# Nanobody design against a Bacillaceae STAS domain-containing protein

Target, a STAS domain-containing protein from Bacillaceae: MKKYDINIVNDKNTIEIEVRGSFEEEDVQNFVRDYQSAVSAVNVEDFTLEVDCTNMDILRQEMIPQLENSFKMYKESGFNIVQFNTKSNAILKLQLHRLARNVGMKNAKIVEV

Starting nanobody (VHH), numbered sequentially: EVQLVESGGGLVQPGGSLTLSCAASGFKKSIGYMAWYRQAPGKKRELVAGIMSIFFPEYADSVKGRFTISRDNAKNSVYLQMNSLRAEDTAVYYCAAQEYGGGVPPGAPEYWGQGTLVTVSS

Backbone model:
């Protein structure tokens, strides 16, 4: 089973990312390739990046650097808004807020859904 | 105007090393992806190595462990360190780049350099 989906939803001006399970090196490479394809295909400054984090557990310390690198990539892309959707999980929400702050992502929103 | 200018190609013996450099200028948006492709006579142009942002390199299987891609965003430059060179690495090497949010469906990167020749020969 694929560990992520990236979908362009033009009628919402949104790129939707769903993440499932733990990424290995090959999953990261495939994700970045598919991400590059999606962000190249649209005018990202008019788009929201919506990241579904509702199936994520609390982040382990060894995962933080790689996820921080992904956040830097999201910031560099220049989206209007970068939105992270979570369940009621206070520790994960704090971790996501810290990651967004650490990379200077001023257009980040963490939304409980 | 957008320009990608390669340098560092040349003649080298098998087992030798070369470093390719590519300087980018004239881009209106941040460059999201930079890559090196190569084309040997009579063959299709193929990806050698690419890098998204400065954090996410990828490599063709044929060069893994021998080549290293890196990028300096302050200089808008991408580099390819080529070690343990083999005859089959002989090709014209092209720098390529894609902006974030270009609005063009990708098959290959939108911007290309003129190429630099690498010849690996005894």
């Amino acid at each position: 089973m694929k560990k992520y989906d990236i979908n362009i939803v033009n009628d919402k001006n949104t790129i939707e990312i769903e993440v499932r399970g733990s990424f290995e090196e090959e999953d990261v490479q495939n994700f970045v390739r598919d991400y590059q394809s999606a962000v190249s295909a649209v005018n990202v400054e008019d788009f929201t990046l919506e990241v579904d984090c509702t199936n994520m557990d609390i982040l382990r310390q060894e995962m933080i650097p790689q996820l921080e690198n992904s956040f830097k990539m999201y910031k560099e892309s220049g989206f209007n808004i970068v939105q992270f959707n979570t369940k009621s999980n206070a520790i994960l929400k704090l971790q996501l807020h810290r990651l967004a702050r650490n990379v200077g992502m001023k257009n980040a929103k963490i939304v409980e859904v | 105007e957008v320009q990608l200018v390669e340098s560092g190609g040349g003649l080298v013996q098998p087992g030798g090393s070369l470093t390719l450099s590519c300087a980018a200028s004239g881009f209106k948006k941040s460059i999201g992806y930079m890559a090196w492709y190569r084309q040997a006579p009579g063959k299709k142009r193929e990806l050698v190595a690419g890098i998204m942002s400065i954090f996410f390199p990828e490599y063709a299987d044929s060069v893994k462990g021998r080549f290293t891609i890196s990028r300096d965003n302050a200089k808008n430059s991408v580099y390819l360190q080529m070690n343990s060179l083999r005859a089959e690495d002989t090709a014209v090497y092209y720098c390529a780049a894609q902006e974030y949010g270009g609005g063009v469906p990708p098959g290959a990167p939108e911007y290309w350099g003129q190429g630099t020749l690498v010849t690996v020969s005894s």

All structures and effects described here are predicted by models, and none has been checked by experiment.

## G103->F

This change puts an aromatic ring on binder G103 in CDR3, whose contacts are unknown because the starting nanobody cannot be placed reliably on the target. The design underperforms the start in silico. Its placement is also uncertain, so no contact explains the result, and the start remains the current lead.

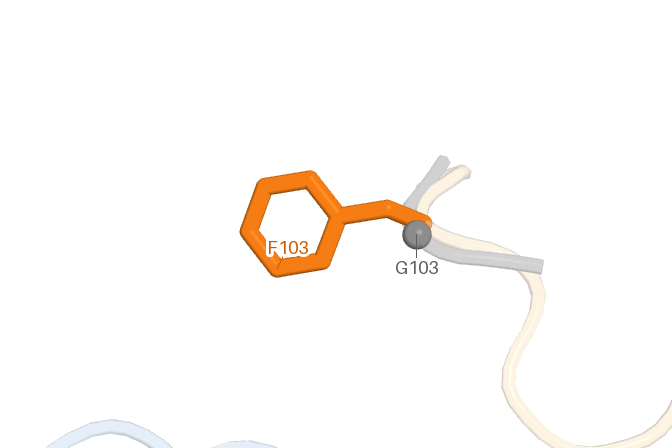
G103->F, with the old binder laid onto the new pose, the old side chain gray and the new one orange; target residues, blue in close-ups, are too distant to draw here. Only one of the repeated predictions is pictured each time, with dashes for its possible hydrogen bonds; some don't hold up in repeat predictions, and the text doesn't count them.

## M52->Y

Binder M52 in CDR2, likewise without assignable contacts, becomes tyrosine. The change is predicted to improve binding, and this design becomes the current lead. The complex now has a well-defined arrangement, with Y52 lying against target V32, R33 and Q36. A broad, rigid ring may cover this stretch of helix better than flexible methionine.

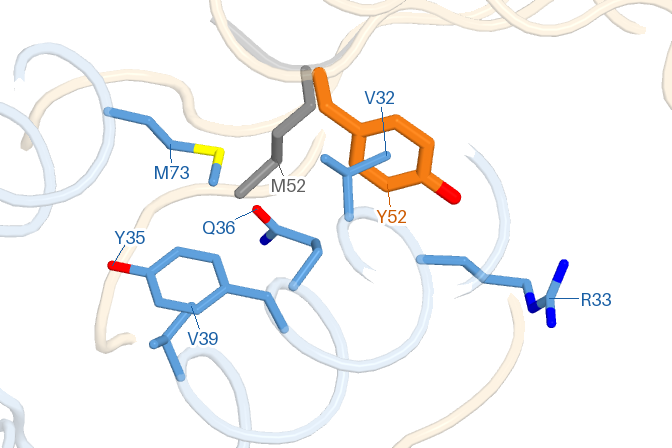
M52->Y with target V32, R33, Y35, Q36, V39 and M73.

## P57->A

Alanine replaces binder P57, a CDR2 residue that only grazes target Q29. In silico, the design underperforms the current lead by a wide margin. It has no dependable binding mode. So small a contact hardly explains the loss; proline's restricted backbone may instead help hold CDR2 in shape.

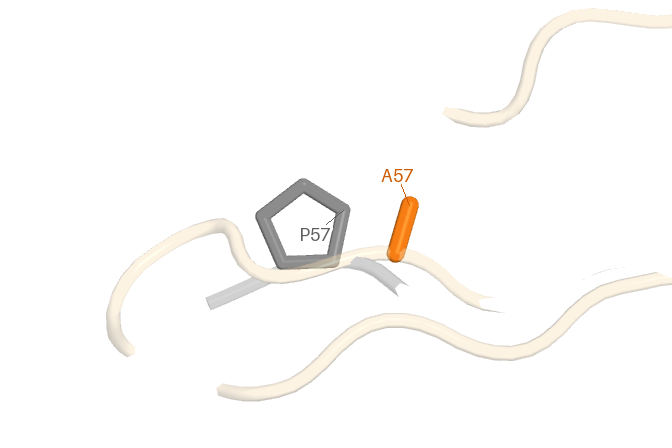
P57->A, with no target residue near enough to draw.

## Y100->R

Binder Y100 in CDR3 rests against target V39, E76 and S77 and hydrogen-bonds to E76. Changing it to arginine is predicted to impair binding severely. The nanobody's position becomes uncertain. Although arginine could in principle pair with E76, it probably cannot reproduce the ring's fit against these helical residues.

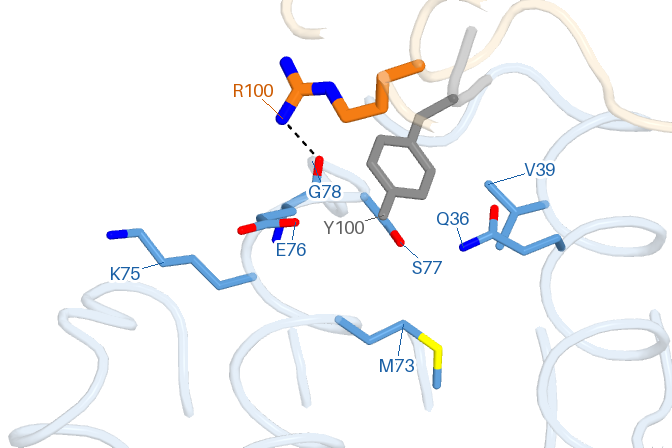
Y100->R with target Q36, V39, M73, K75, E76, S77 and G78.

## G32->Y

Binder G32 in CDR1, which lightly brushes target Q36, becomes tyrosine. This design greatly underperforms the current lead in silico. No trustworthy contacts emerge, but a large ring may simply lack room where glycine sits.

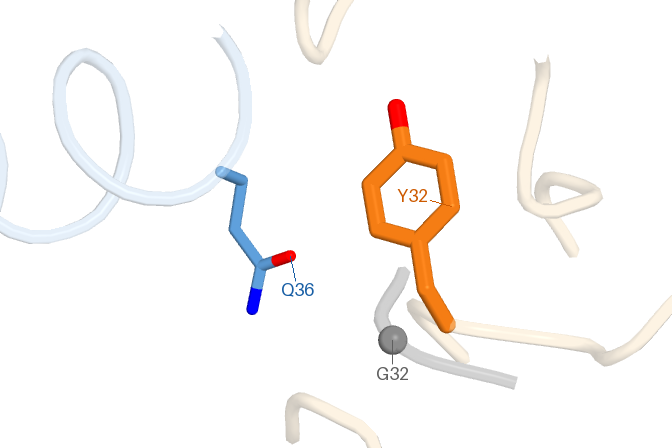
Binder G32->Y with target Q36.

## F55->N

Binder F55 in CDR2 lies against target N69 and K72. Asparagine in its place is predicted to impair binding. The modelled complex is no longer well defined. Both target residues are polar, yet their side-chain carbons offer a surface that phenylalanine probably covers better than a short amide.

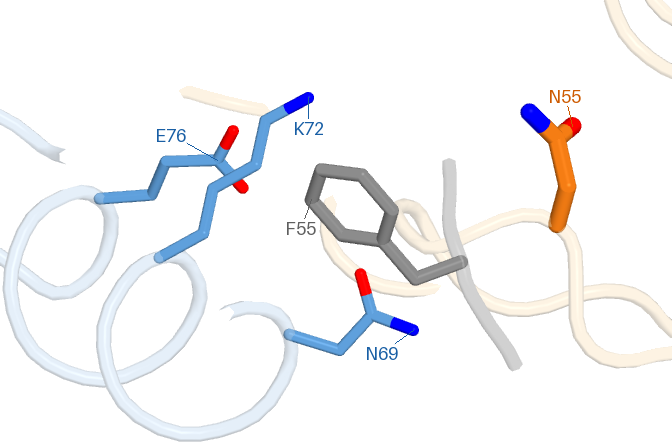
F55->N with target N69, K72 and E76.

## G32->N

Asparagine replaces binder G32, at its glancing contact with target Q36. The predicted result is strongly impaired binding, with no reliable placement. Since a modest polar side chain fares badly, as tyrosine does, the position may need glycine's minimal size or its backbone freedom.

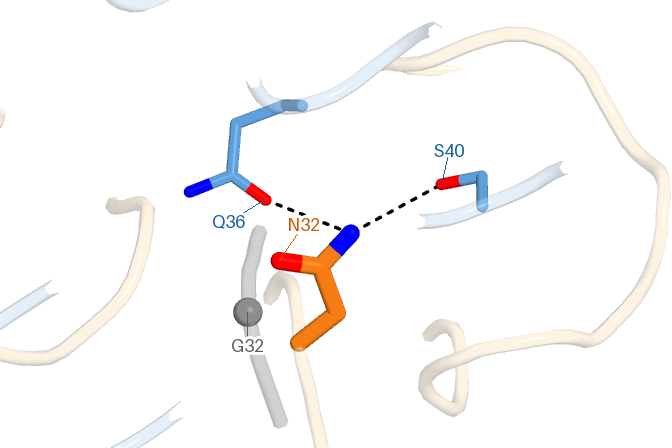
Binder G32->N with target Q36 and S40.

## G32->S + P106->G

Binder G32, beside target Q36, becomes serine, while CDR3 residue P106, which leans on target S37, becomes glycine. The pair underperforms the current lead in silico, and its interface is unresolved. Serine may crowd CDR1, and losing proline may loosen CDR3, but the two effects cannot be separated.

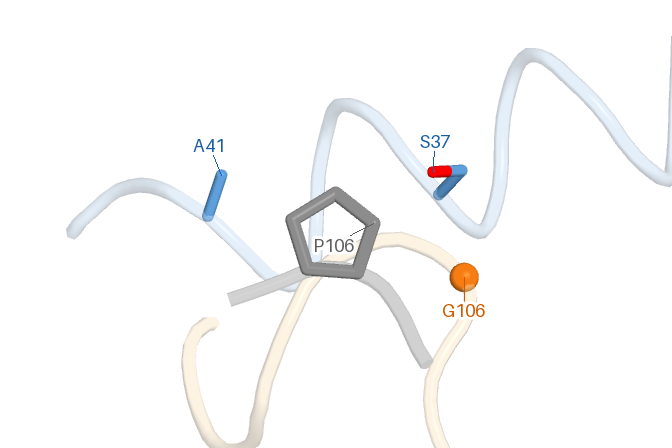
P106->G with target S37 and A41.

## Y100->Q

Glutamine replaces binder Y100, the ring that contacts target V39, E76 and S77. Binding is predicted to be heavily impaired, and the nanobody has no clear position. Glutamine, like arginine, can donate a hydrogen bond, so the two results suggest that this ability alone cannot substitute for aromatic packing.

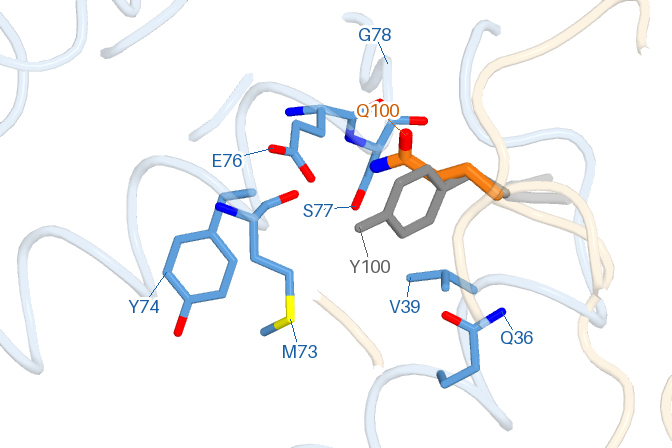
Y100->Q laid onto the earlier design's pose, with target Q36, V39, M73, Y74, E76, S77 and G78.

## G103->E

In the current lead, binder G103 forms a backbone-to-backbone hydrogen bond with target S40. With glutamate here, the design underperforms badly in silico. Its contacts cannot be assigned. Together with the earlier phenylalanine variant, this suggests that a side chain at this position disturbs the loop's shape or its close approach to the target.

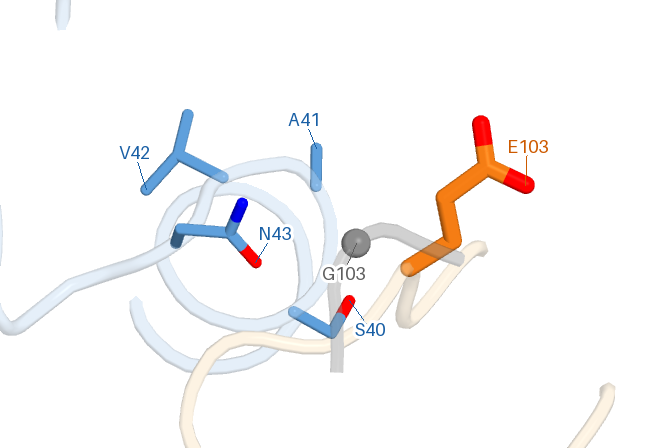
G103->E laid onto the earlier design's pose, with target S40, A41, V42 and N43.

## K29->Y

Binder K29 in CDR1, which forms a salt bridge with target E45, becomes tyrosine. The design outperforms the current lead in silico and takes its place, carrying M52->Y along. Y29 makes only marginal contact with E45, so the contacts do not explain the gain. The salt bridge may have been worth little, as is common for charge pairs exposed to water.

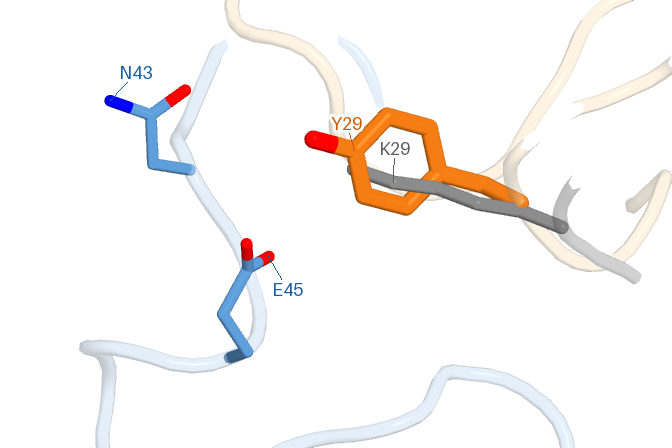
K29->Y with target N43 and E45.

## E99->T + V104->H

Two CDR3 residues change together: binder E99, which has a backbone hydrogen bond to target Q36, and binder V104, whose main chain bonds to that of target S40. The combination is predicted to improve binding greatly, and both changes join the current lead.

T99 has backbone hydrogen bonds to both Q36 and S40, and H104 keeps the main-chain link to S40. Elsewhere, binder S30 loses a hydrogen bond to the backbone of target E76. The added bond or the removal of a negative charge may help seat CDR3, but neither change can be credited alone.

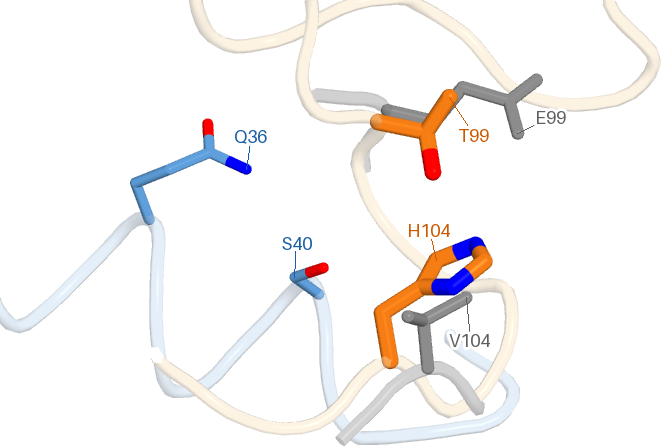
E99->T + V104->H with target Q36 and S40.

## G32->S + G101->E

Serine replaces binder G32 near target Q36, and glutamate replaces CDR3 residue G101, whose backbone bonds to that of target V39. This design falls far short of the current lead in silico and yields no credible arrangement. Glutamate may disrupt the close backbone pairing, though serine, also present in an earlier underperforming pair, could share the blame.

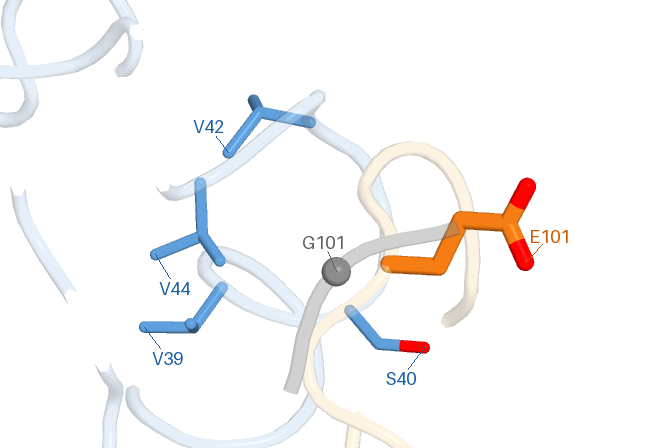
G101->E laid onto the earlier design's pose, with target V39, S40, V42 and V44.

## Y52->Q

Binder Y52, which covers target V32, R33 and Q36, becomes glutamine. The change is predicted to impair binding sharply. The complex remains well defined: Q52 contacts target V32, Q36 and M73 and hydrogen-bonds to Q36, while binder E58 gains a salt bridge with target R33. These polar additions apparently cannot make up for the ring, an inference consistent with tyrosine's advantage over methionine.

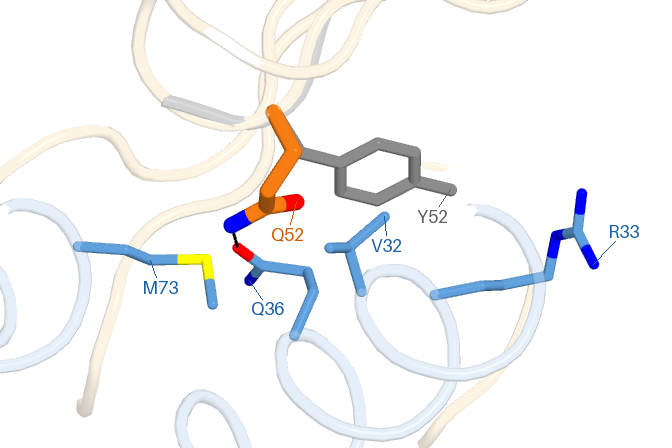
Y52->Q with target V32, R33, Q36 and M73.

## Y100->G

In the current lead, binder Y100 sits against target Q36, V39, E76 and S77. The glycine design underperforms drastically in silico, leaving the binding mode uncertain. Glycine removes the side chain and may also make CDR3 more mobile. All three replacements at this position point to the ring as the likely requirement.

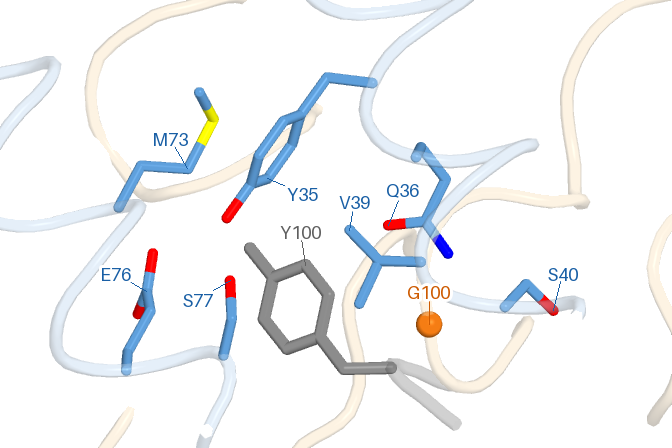
Y100->G laid onto the earlier design's pose, with target Y35, Q36, V39, S40, M73, E76 and S77.

## F56->M + H104->P

Methionine replaces binder F56 in CDR2, which nestles among target V28, V32, N69 and M73, and proline replaces binder H104, a backbone partner of target S40. Together they are predicted to impair binding greatly. The nanobody cannot be positioned with confidence. Methionine may fill the largely hydrophobic patch less well, while proline lacks an amide hydrogen and constrains the loop; either or both could be responsible.

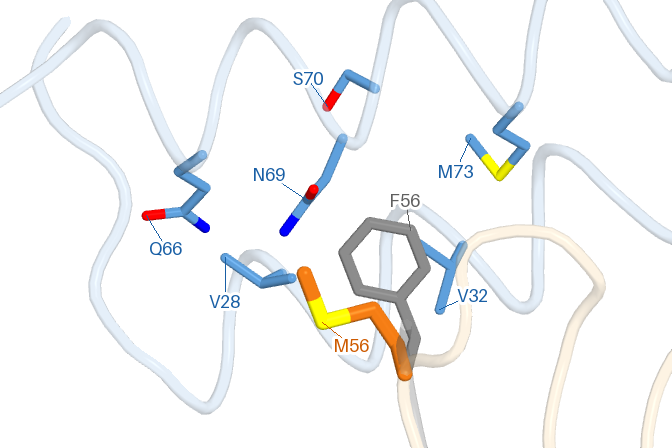
F56->M laid onto the earlier design's pose, with target V28, V32, Q66, N69, S70 and M73.

## K29->Y + M52->Y + E99->T + V104->H

The best design overall carries these four changes. It far outperforms the start in silico and has a confidently predicted interface.

Final nanobody: EVQLVESGGGLVQPGGSLTLSCAASGFKYSIGYMAWYRQAPGKKRELVAGIYSIFFPEYADSVKGRFTISRDNAKNSVYLQMNSLRAEDTAVYYCAAQTYGGGHPPGAPEYWGQGTLVTVSS

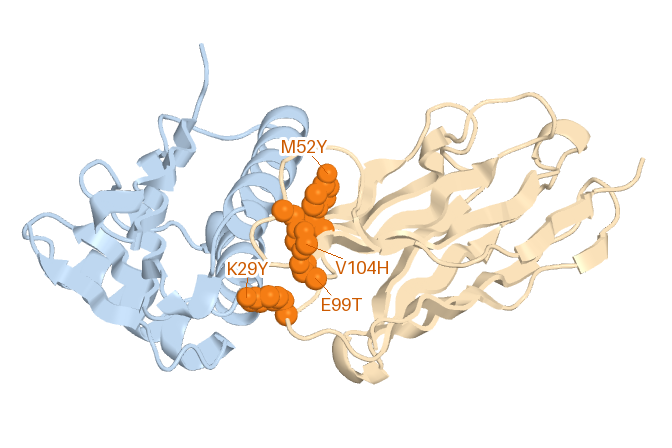
The whole final complex, with the target pale blue, the binder pale orange and the side chains that differ from the start as orange spheres.

The predictions favor aromatic side chains against the target's helices. In CDR2, binder Y52 covers target V32, R33 and Q36, F55 meets N69 and K72, and F56 lies among V28, V32, N69 and M73. In CDR3, binder Y100 spans target Q36, V39, E76 and S77. Single changes support the rings at 52, 55 and 100, whereas the evidence for F56 comes from its contacts and a paired change. Around these rings, binder Y33 and Q98 contact target Q36, and binder S53 touches target M73 and hydrogen-bonds to E76, though none of the three is varied.

The models also favor a glycine-rich CDR3 that bonds to the target's backbone where a helix gives way to a loop. Binder G101 pairs with target V39, G102 with V42, and both G103 and H104 with S40. Binder T99 and H104 are favored as a pair, and tyrosine is preferred to lysine at 29 for reasons the contacts leave open.

The predictions argue against removing the interface rings, adding side chains at binder G32 or G103, and replacing P57 with alanine. Paired changes suggest similar caution about altering binder G101 or P106, or placing proline at 104. An extra hydrogen bond or salt bridge is not expected to help if it comes at the cost of aromatic packing.